User: The target is a histidine phosphatase family protein from Lactobacillus, possibly a single domain of it: MKTIYLVRHGETYMNLYTKMQGWSDTPLTQRGIKGAKELGKELSKIPFDIAITSDLKRAHDTCNIIVKENINSKKLKVIPTPYFREQFYGYLEGLDSEMAWRMAGSPHGYQHSKDMFTNEKIDTIRNWCKDADPFKQAEDANEYWQRLNKGFKLISELKNVKNVLLVTHGFTIRSIVNKFAPEIDVHKDPRNSSFTRIELTTPQNIHVLDYDNQII

The starting design is a 90-residue minibinder: MSYSPLDRNGKLRSEKTVIKNIKKAFKESGLEYTEELLEAVKFLWKKVKKAKTKEEKEKYADRYLLLMMAVNSPYTTNKDIEELVKKLMK

This is the structural model for those sequences.
Amino acid sequence: MKTIYLVRHGETYMNLYTKMQGWSDTPLTQRGIKGAKELGKELSKIPFDIAITSDLKRAHDTCNIIVKENINSKKLKVIPTPYFREQFYGYLEGLDSEMAWRMAGSPHGYQHSKDMFTNEKIDTIRNWCKDADPFKQAEDANEYWQRLNKGFKLISELKNVKNVLLVTHGFTIRSIVNKFAPEIDVHKDPRNSSFTRIELTTPQNIHVLDYDNQII
Amino acid sequence: MSYSPLDRNGKLRSEKTVIKNIKKAFKESGLEYTEELLEAVKFLWKKVKKAKTKEEKEKYADRYLLLMMAVNSPYTTNKDIEELVKKLMK
Repeated sequence: MKTIYLVRHGETYMNLYTKMQGWSDTPLTQRGIKGAKELGKELSKIPFDIAITSDLKRAHDTCNIIVKENINSKKLKVIPTPYFREQFYGYLEGLDSEMAWRMAGSPHGYQHSKDMFTNEKIDTIRNWCKDADPFKQAEDANEYWQRLNKGFKLISELKNVKNVLLVTHGFTIRSIVNKFAPEIDVHKDPRNSSFTRIELTTPQNIHVLDYDNQII
Repeated sequence: MSYSPLDRNGKLRSEKTVIKNIKKAFKESGLEYTEELLEAVKFLWKKVKKAKTKEEKEKYADRYLLLMMAVNSPYTTNKDIEELVKKLMK
């Protein structure tokens, strides 16, 4: 059993401009850099045994900032992987976020993302994003969980690893919490530079400890 | 440093590059780079090269990634690596 600290990357310019940001990527803002550093200081005394990050630059940069503040910083390497990326939104990438969610939800009776996320399971909405993508290149729930489960399987197989730093993305953290602790309200993204704690035994046996923690 | 035998486009890196990257990781971590490890890395590289499906390709690439994750964890021991190498060759 391992404790994973799921971190949402720091604020980016696409977050600031309210654009759909899956595999498309923009730099951290100055506020994003500051928030990542403050979170790194808050987590500094946790003896992380490994630091894993989405290979998307916004997550990788955030992980680098956090690791520099840690007690294990001299030995702790930042390991990027594609398995913990944000969802690929296909044609919806880069659109105004509410417009993109409306494109996914309007065929199903939703005009506003808040109502959709309040009333529907995240995996259903994920599949609606693929349906709305005219090129059908967006990830569906099956594709999405196949890669996340590979990531969790790799972590579960590591010996002498108990405390894991994992820097990833808002919709990814919501998806994990929604699947394994559906009683927790995830209709909103966790804050940038927040952390969520889970206990991993196997990819199919995850216990959520808390959600959307932040110091400030 | 690359932690995968595959590049960003999913194409297999050369065997020389894959071996160089893992040797560097072992040197930086102070862990023993054994002949058994080298043979395991060559085996995994060949399996990725010969894979006929995306799933098979990823299976063996993930075994290499697991080695890289283990060697880059500060508390991994030489015994842990020996046990992992034996497991990955099965």

Where does it sit?

Reply: Binder helix 3 lies across a hydrophobic patch that includes the target's Ile79, Leu154, Ile155 and Leu158. Around the patch are polar target residues such as Asp49, Lys77, Lys150, Lys159 and Asn160. All structures and outcomes here are computed, not measured, with each effect coming from a comparison of predicted interfaces. Every candidate changes the binder and is compared with the parent, the best design so far.

User: How does Glu28Thr/Leu66Met do?

Reply: It ranks far worse and is dropped. In the parent, Glu28 on helix 1 forms a salt bridge with the target's Lys77, while Leu66 on helix 3 rests against the target's Leu154, Glu157 and Leu158. Threonine removes the charge, and methionine replaces a branched side chain with a more flexible one. The candidate has no reliable placement, and either change could be responsible.

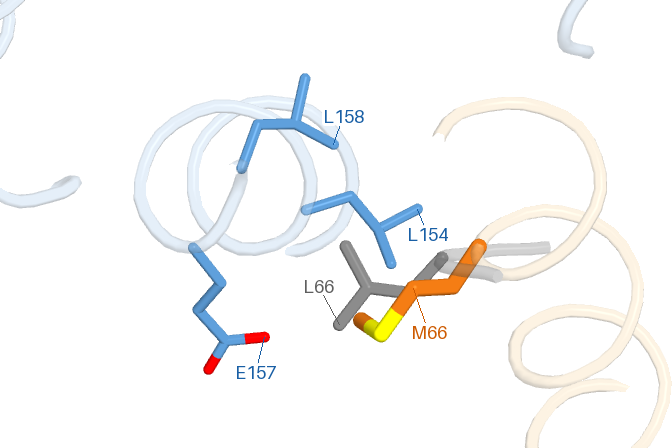
Leu66Met beside the target's Leu154, Glu157 and Leu158, with the old side chain gray, the new one orange and target residues blue. Only one of the repeated predictions is pictured each time, with dashes for its possible hydrogen bonds; the text counts only contacts that most of the models share.

User: What about Glu58Ile/Leu66Phe?

Reply: Computed binding falls sharply, so the parent stays. Isoleucine cannot keep the salt bridge that Glu58, on helix 3, makes with the target's Lys150, and phenylalanine may be too bulky for the space Leu66 fills. The prediction finds no convincing pose, and the two effects cannot be separated.

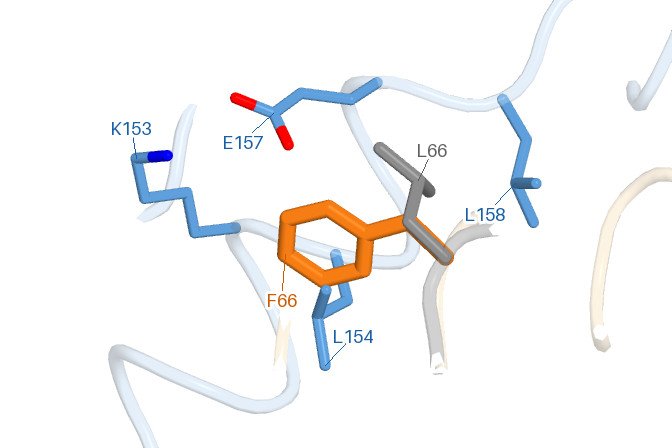
Leu66Phe laid onto the parent's pose, near the target's Lys153, Leu154, Glu157 and Leu158.

User: And Tyr75Lys/Glu83Asp?

Reply: This candidate comes out ahead in the prediction and becomes the parent. Tyr75, in the loop after helix 3, leaned on the target's Asp49 and hydrogen-bonded to the target's Asn72. Lysine gives up that bond but stays against Asp49 and forms a salt bridge with it. On helix 4, Glu83 had a salt bridge with the target's Lys159, which the shorter aspartate hardly reaches. Lysine looks the likelier source of the gain, though the changes come together.

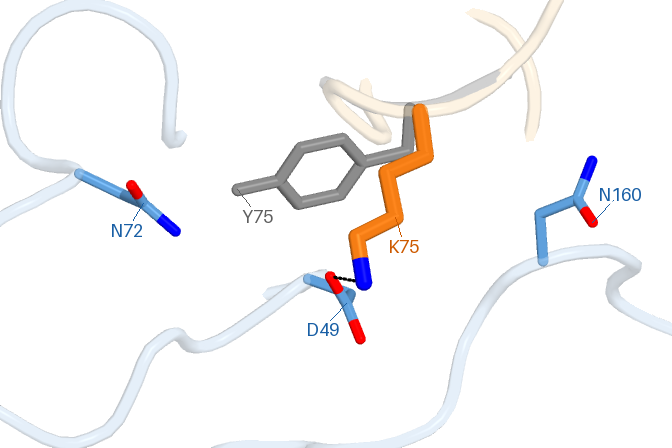
Tyr75Lys with the target's Asp49, Asn72 and Asn160.

User: What does Glu28Met/Ser73Asp do?

Reply: It ranks far worse and is set aside, with no dependable pose. Methionine cannot replace Glu28's salt bridge to the target's Lys77. Ser73, in the loop, hydrogen-bonded to the backbone of the target's Asp49, so an aspartate there might bring two negative charges together. That is plausible, but neither change is isolated.

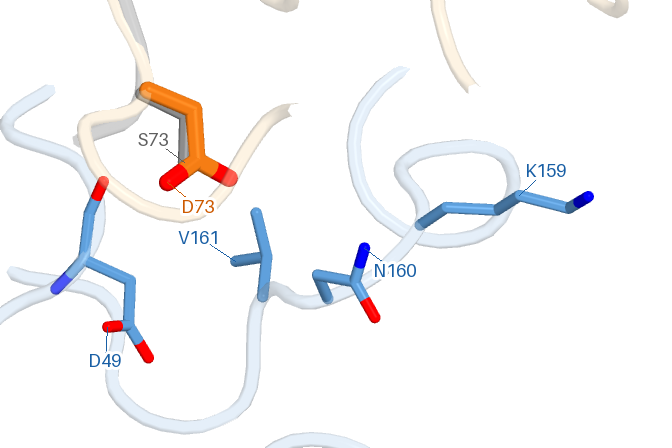
Ser73Asp laid onto the parent's pose, near the target's Asp49, Lys159, Asn160 and Val161.

User: How about Pro74Trp on its own?

Reply: The ranking is about level, and proline stays. Pro74, in the same loop, touches the target's Asp49 and Lys75. Tryptophan also reaches the target's Asn72 and Leu76, and hydrogen-bonds to the backbone of Phe48 and Asp49. Elsewhere, the binder's Ser29 gains a hydrogen bond to the target's Lys77, but Glu28 loses its salt bridge, and helix 3 trades some packing contacts for others. The gains and losses may cancel.

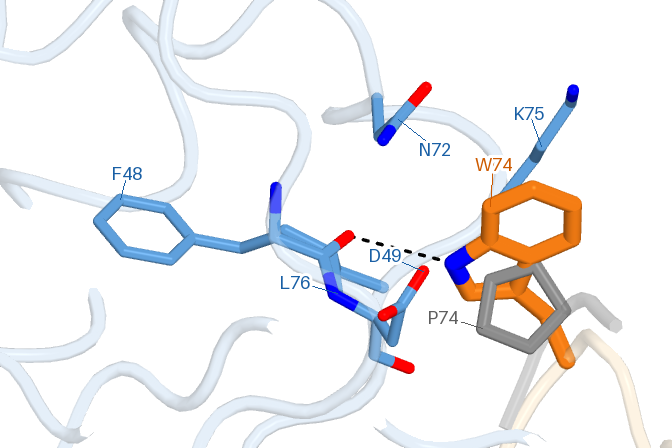
Pro74Trp among the target's Phe48, Asp49, Asn72, Lys75 and Leu76.

User: What happens with Asp62Glu?

Reply: Computed binding goes down, and the change is not kept. Asp62, on helix 3, hydrogen-bonds to the target's Tyr83 and sits against both that residue and Leu154. Glutamate keeps the Tyr83 contacts and adds a salt bridge to the target's Lys150, but leaves Leu154. The shorter side chain may simply fit better, and Lys150 already has a partner in the binder's Glu58.

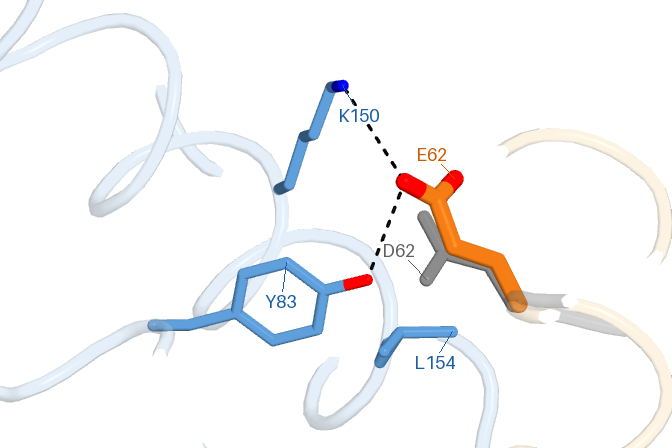
Asp62Glu with the target's Tyr83, Lys150 and Leu154.

User: And Asp80Ser?

Reply: It comes out behind in the prediction, so aspartate remains. Asp80, on helix 4, hydrogen-bonds to the target's Asn160, whereas serine only grazes it. Serine is shorter and uncharged, and the loss of that bond probably explains the drop.

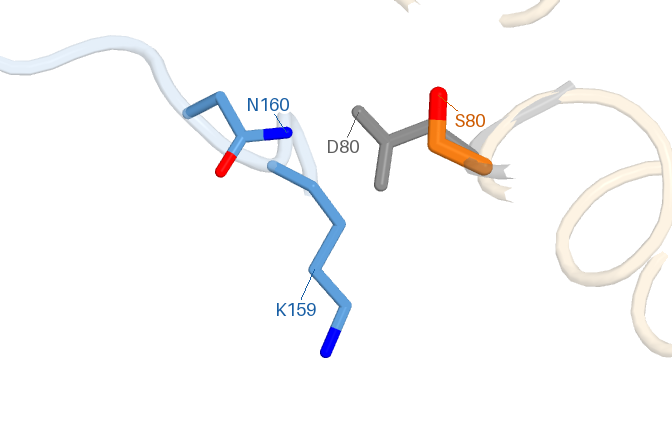
Asp80Ser near the target's Lys159 and Asn160.

User: How does Lys75Asn compare?

Reply: Computed binding is essentially unchanged, and the parent keeps lysine. The binder's Lys75 lies against the target's Asp49 in a salt bridge, and asparagine offers a hydrogen bond instead. This suggests that a polar partner for Asp49 is enough, with or without a positive charge.

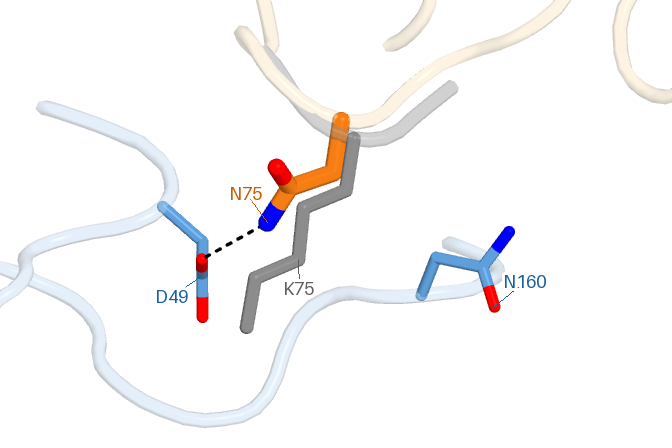
Lys75Asn near the target's Asp49 and Asn160.

User: What about Pro74Ile?

Reply: It ranks better and becomes the new parent. Isoleucine keeps proline's contacts with the target's Asp49 and Lys75 and extends to the target's Asn72 and Leu76. Unlike proline, it has a backbone NH, and a backbone-to-backbone hydrogen bond forms with Asp49. The binder's Asn72 also settles against the target's Ile79, while Glu28 loses its salt bridge and Asp62 leaves Leu154. Tryptophan reached the same neighbours without a gain, so a compact side chain may suit this spot better.

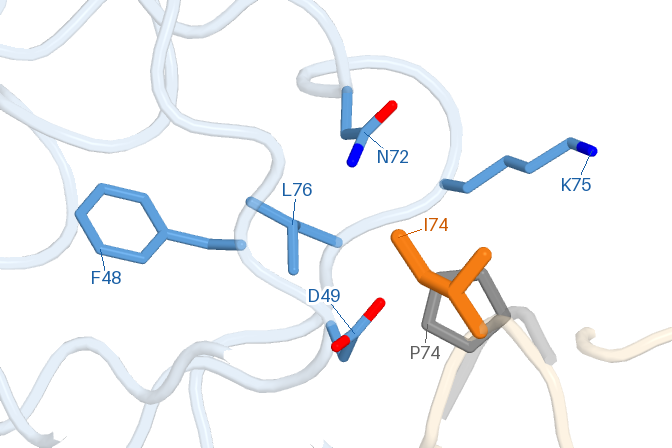
Pro74Ile among the target's Phe48, Asp49, Asn72, Lys75 and Leu76.

User: What comes of Ile74Arg/Asp80Glu?

Reply: The pair ranks worse and is not carried forward. Arginine keeps the backbone bond and adds a salt bridge to the target's Asp49, but loses isoleucine's contact with Leu76. Glu80 still hydrogen-bonds to the target's Asn160 and now touches Lys159, and Glu28 regains its salt bridge. The lost hydrophobic packing may outweigh these additions, but the longer acid at 80 could also be the cause.

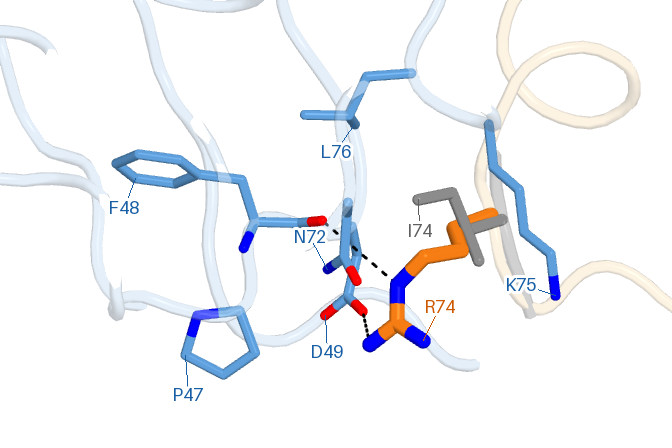
Ile74Arg with the target's Pro47, Phe48, Asp49, Asn72, Lys75 and Leu76.

User: And Asp83Glu, which restores the starting residue?

Reply: It makes no real difference to the ranking, so aspartate stays. The binder's Asp83 has no lasting contact with the target, and glutamate recovers the salt bridge with Lys159. That bridge seems to be worth little, which supports the idea that position 75 supplied the gain from Tyr75Lys/Glu83Asp.

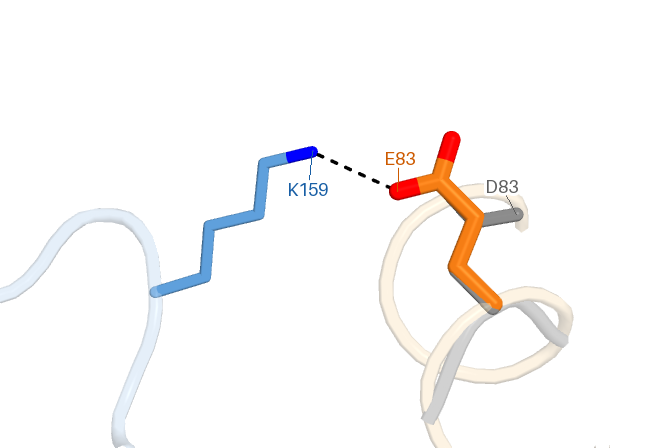
Asp83Glu beside the target's Lys159.

User: What does Asp80Ser do now that the parent has Ile74?

Reply: Computed binding drops steeply, and Asp80 is retained. The hydrogen bond to the target's Asn160 disappears, and serine finds no stable partner. The binder also shifts on the target, and its Asn72 comes away from the target's Ile79. Serine falls behind in both parents, suggesting that Asp80 helps hold the binder in position.

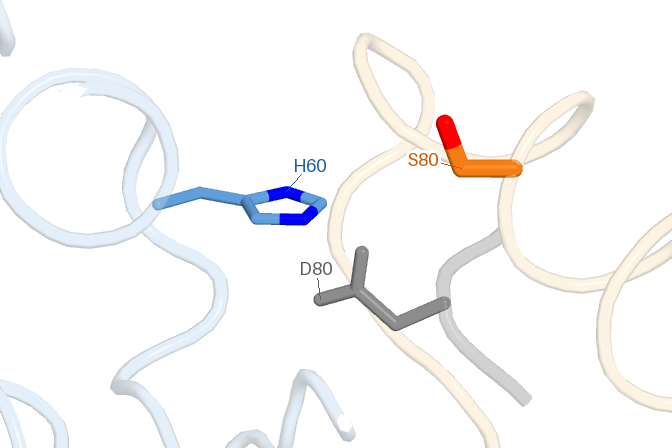
Asp80Ser with the old binder laid onto the new pose, and the target's His60 drawn.

User: How does Glu28Asp fare?

Reply: It ranks about even with the parent, which stays. By now Glu28 only brushes the target's Lys77, and aspartate does the same. The charge is preserved and there is little contact to lose, which may be why shortening is tolerated.

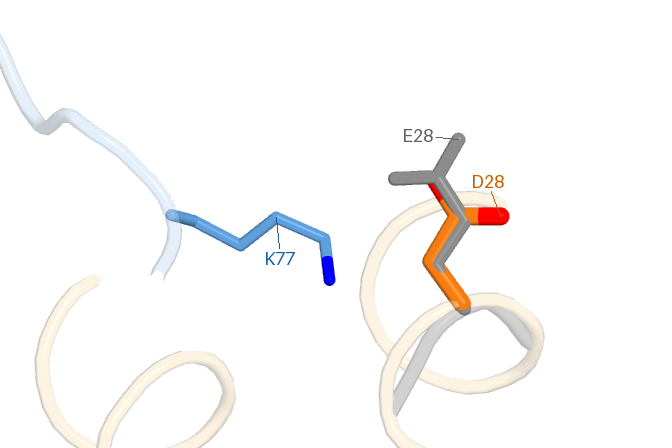
Glu28Asp near the target's Lys77.

User: What about Glu58Asp/Ser73Arg?

Reply: This one comes out far behind in the prediction and is discarded, with no trustworthy placement. Aspartate may be too short for Glu58's salt bridge with the target's Lys150. Ser73 lightly touches the target's Asp49, Ile50, Leu158 and Val161, a largely hydrophobic spot where a long, charged arginine may not fit. Either change could account for the result.

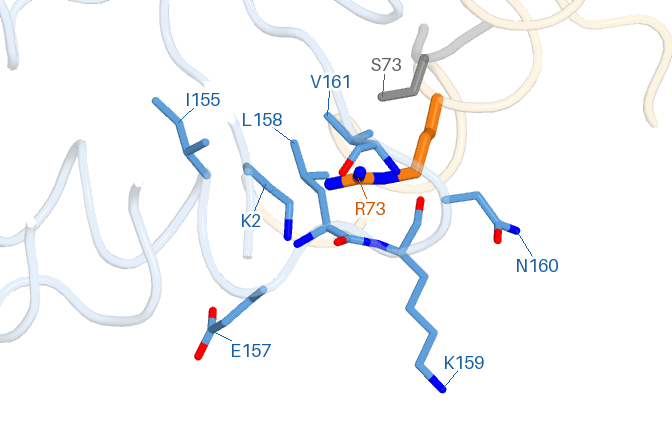
Ser73Arg laid onto the parent's pose, near target residues including Ile155, Leu158, Asn160 and Val161.

User: And Glu28Trp?

Reply: It ranks far worse, and Glu28 stays. Tryptophan presses against the target's Lys77, which glutamate scarcely touched, so the contacts don't explain the drop. Every candidate lacking an acid at 28 falls far behind, hinting that the charge matters, although only this one changes the position alone.

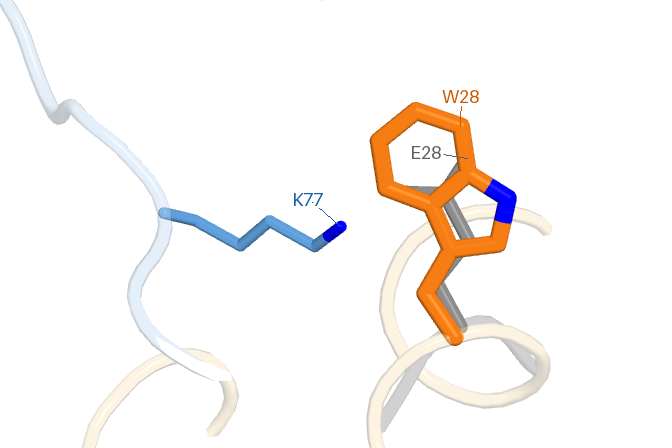
Glu28Trp beside the target's Lys77.

User: Which design is best overall?

Reply: The one carrying Pro74Ile/Tyr75Lys/Glu83Asp, which ranks far better than the start and has a confidently predicted interface. Its sequence is: MSYSPLDRNGKLRSEKTVIKNIKKAFKESGLEYTEELLEAVKFLWKKVKKAKTKEEKEKYADRYLLLMMAVNSIKTTNKDIEDLVKKLMK

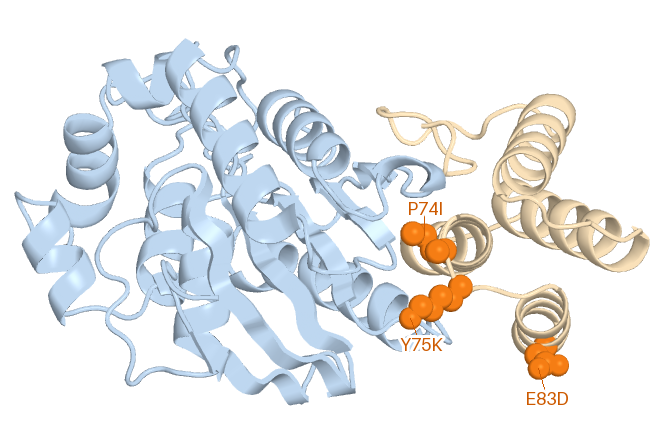
The whole final complex, with the target pale blue, the binder pale orange and side chains that differ from the start as orange spheres.

User: So what does this target want from a binder?

Reply: The predictions favor a hydrophobic centre on helix 3, with the binder's Leu65, Leu66 and Met69 covering the target's Ile79, Leu154, Ile155 and Leu158. The binder's Tyr3 and Asn72 add packing around the target's Ile79. In the loop, they favor a compact hydrophobic residue at 74 with a backbone free to bond to the target's Asp49, and a polar partner for Asp49 at 75, either lysine or asparagine.

Around the rim, they favor aspartate at 62 for the target's Tyr83, aspartate at 80 for its Asn160, and an acid at 28 near its Lys77. Either acid serves at binder position 83. The changes to avoid are glutamate at 62, serine at 80 and tryptophan at 28. Glu58, paired with the target's Lys150, is safest left alone, as are Leu66 and Ser73, though these were only changed alongside other residues. An extra salt bridge does not by itself mean better predicted binding.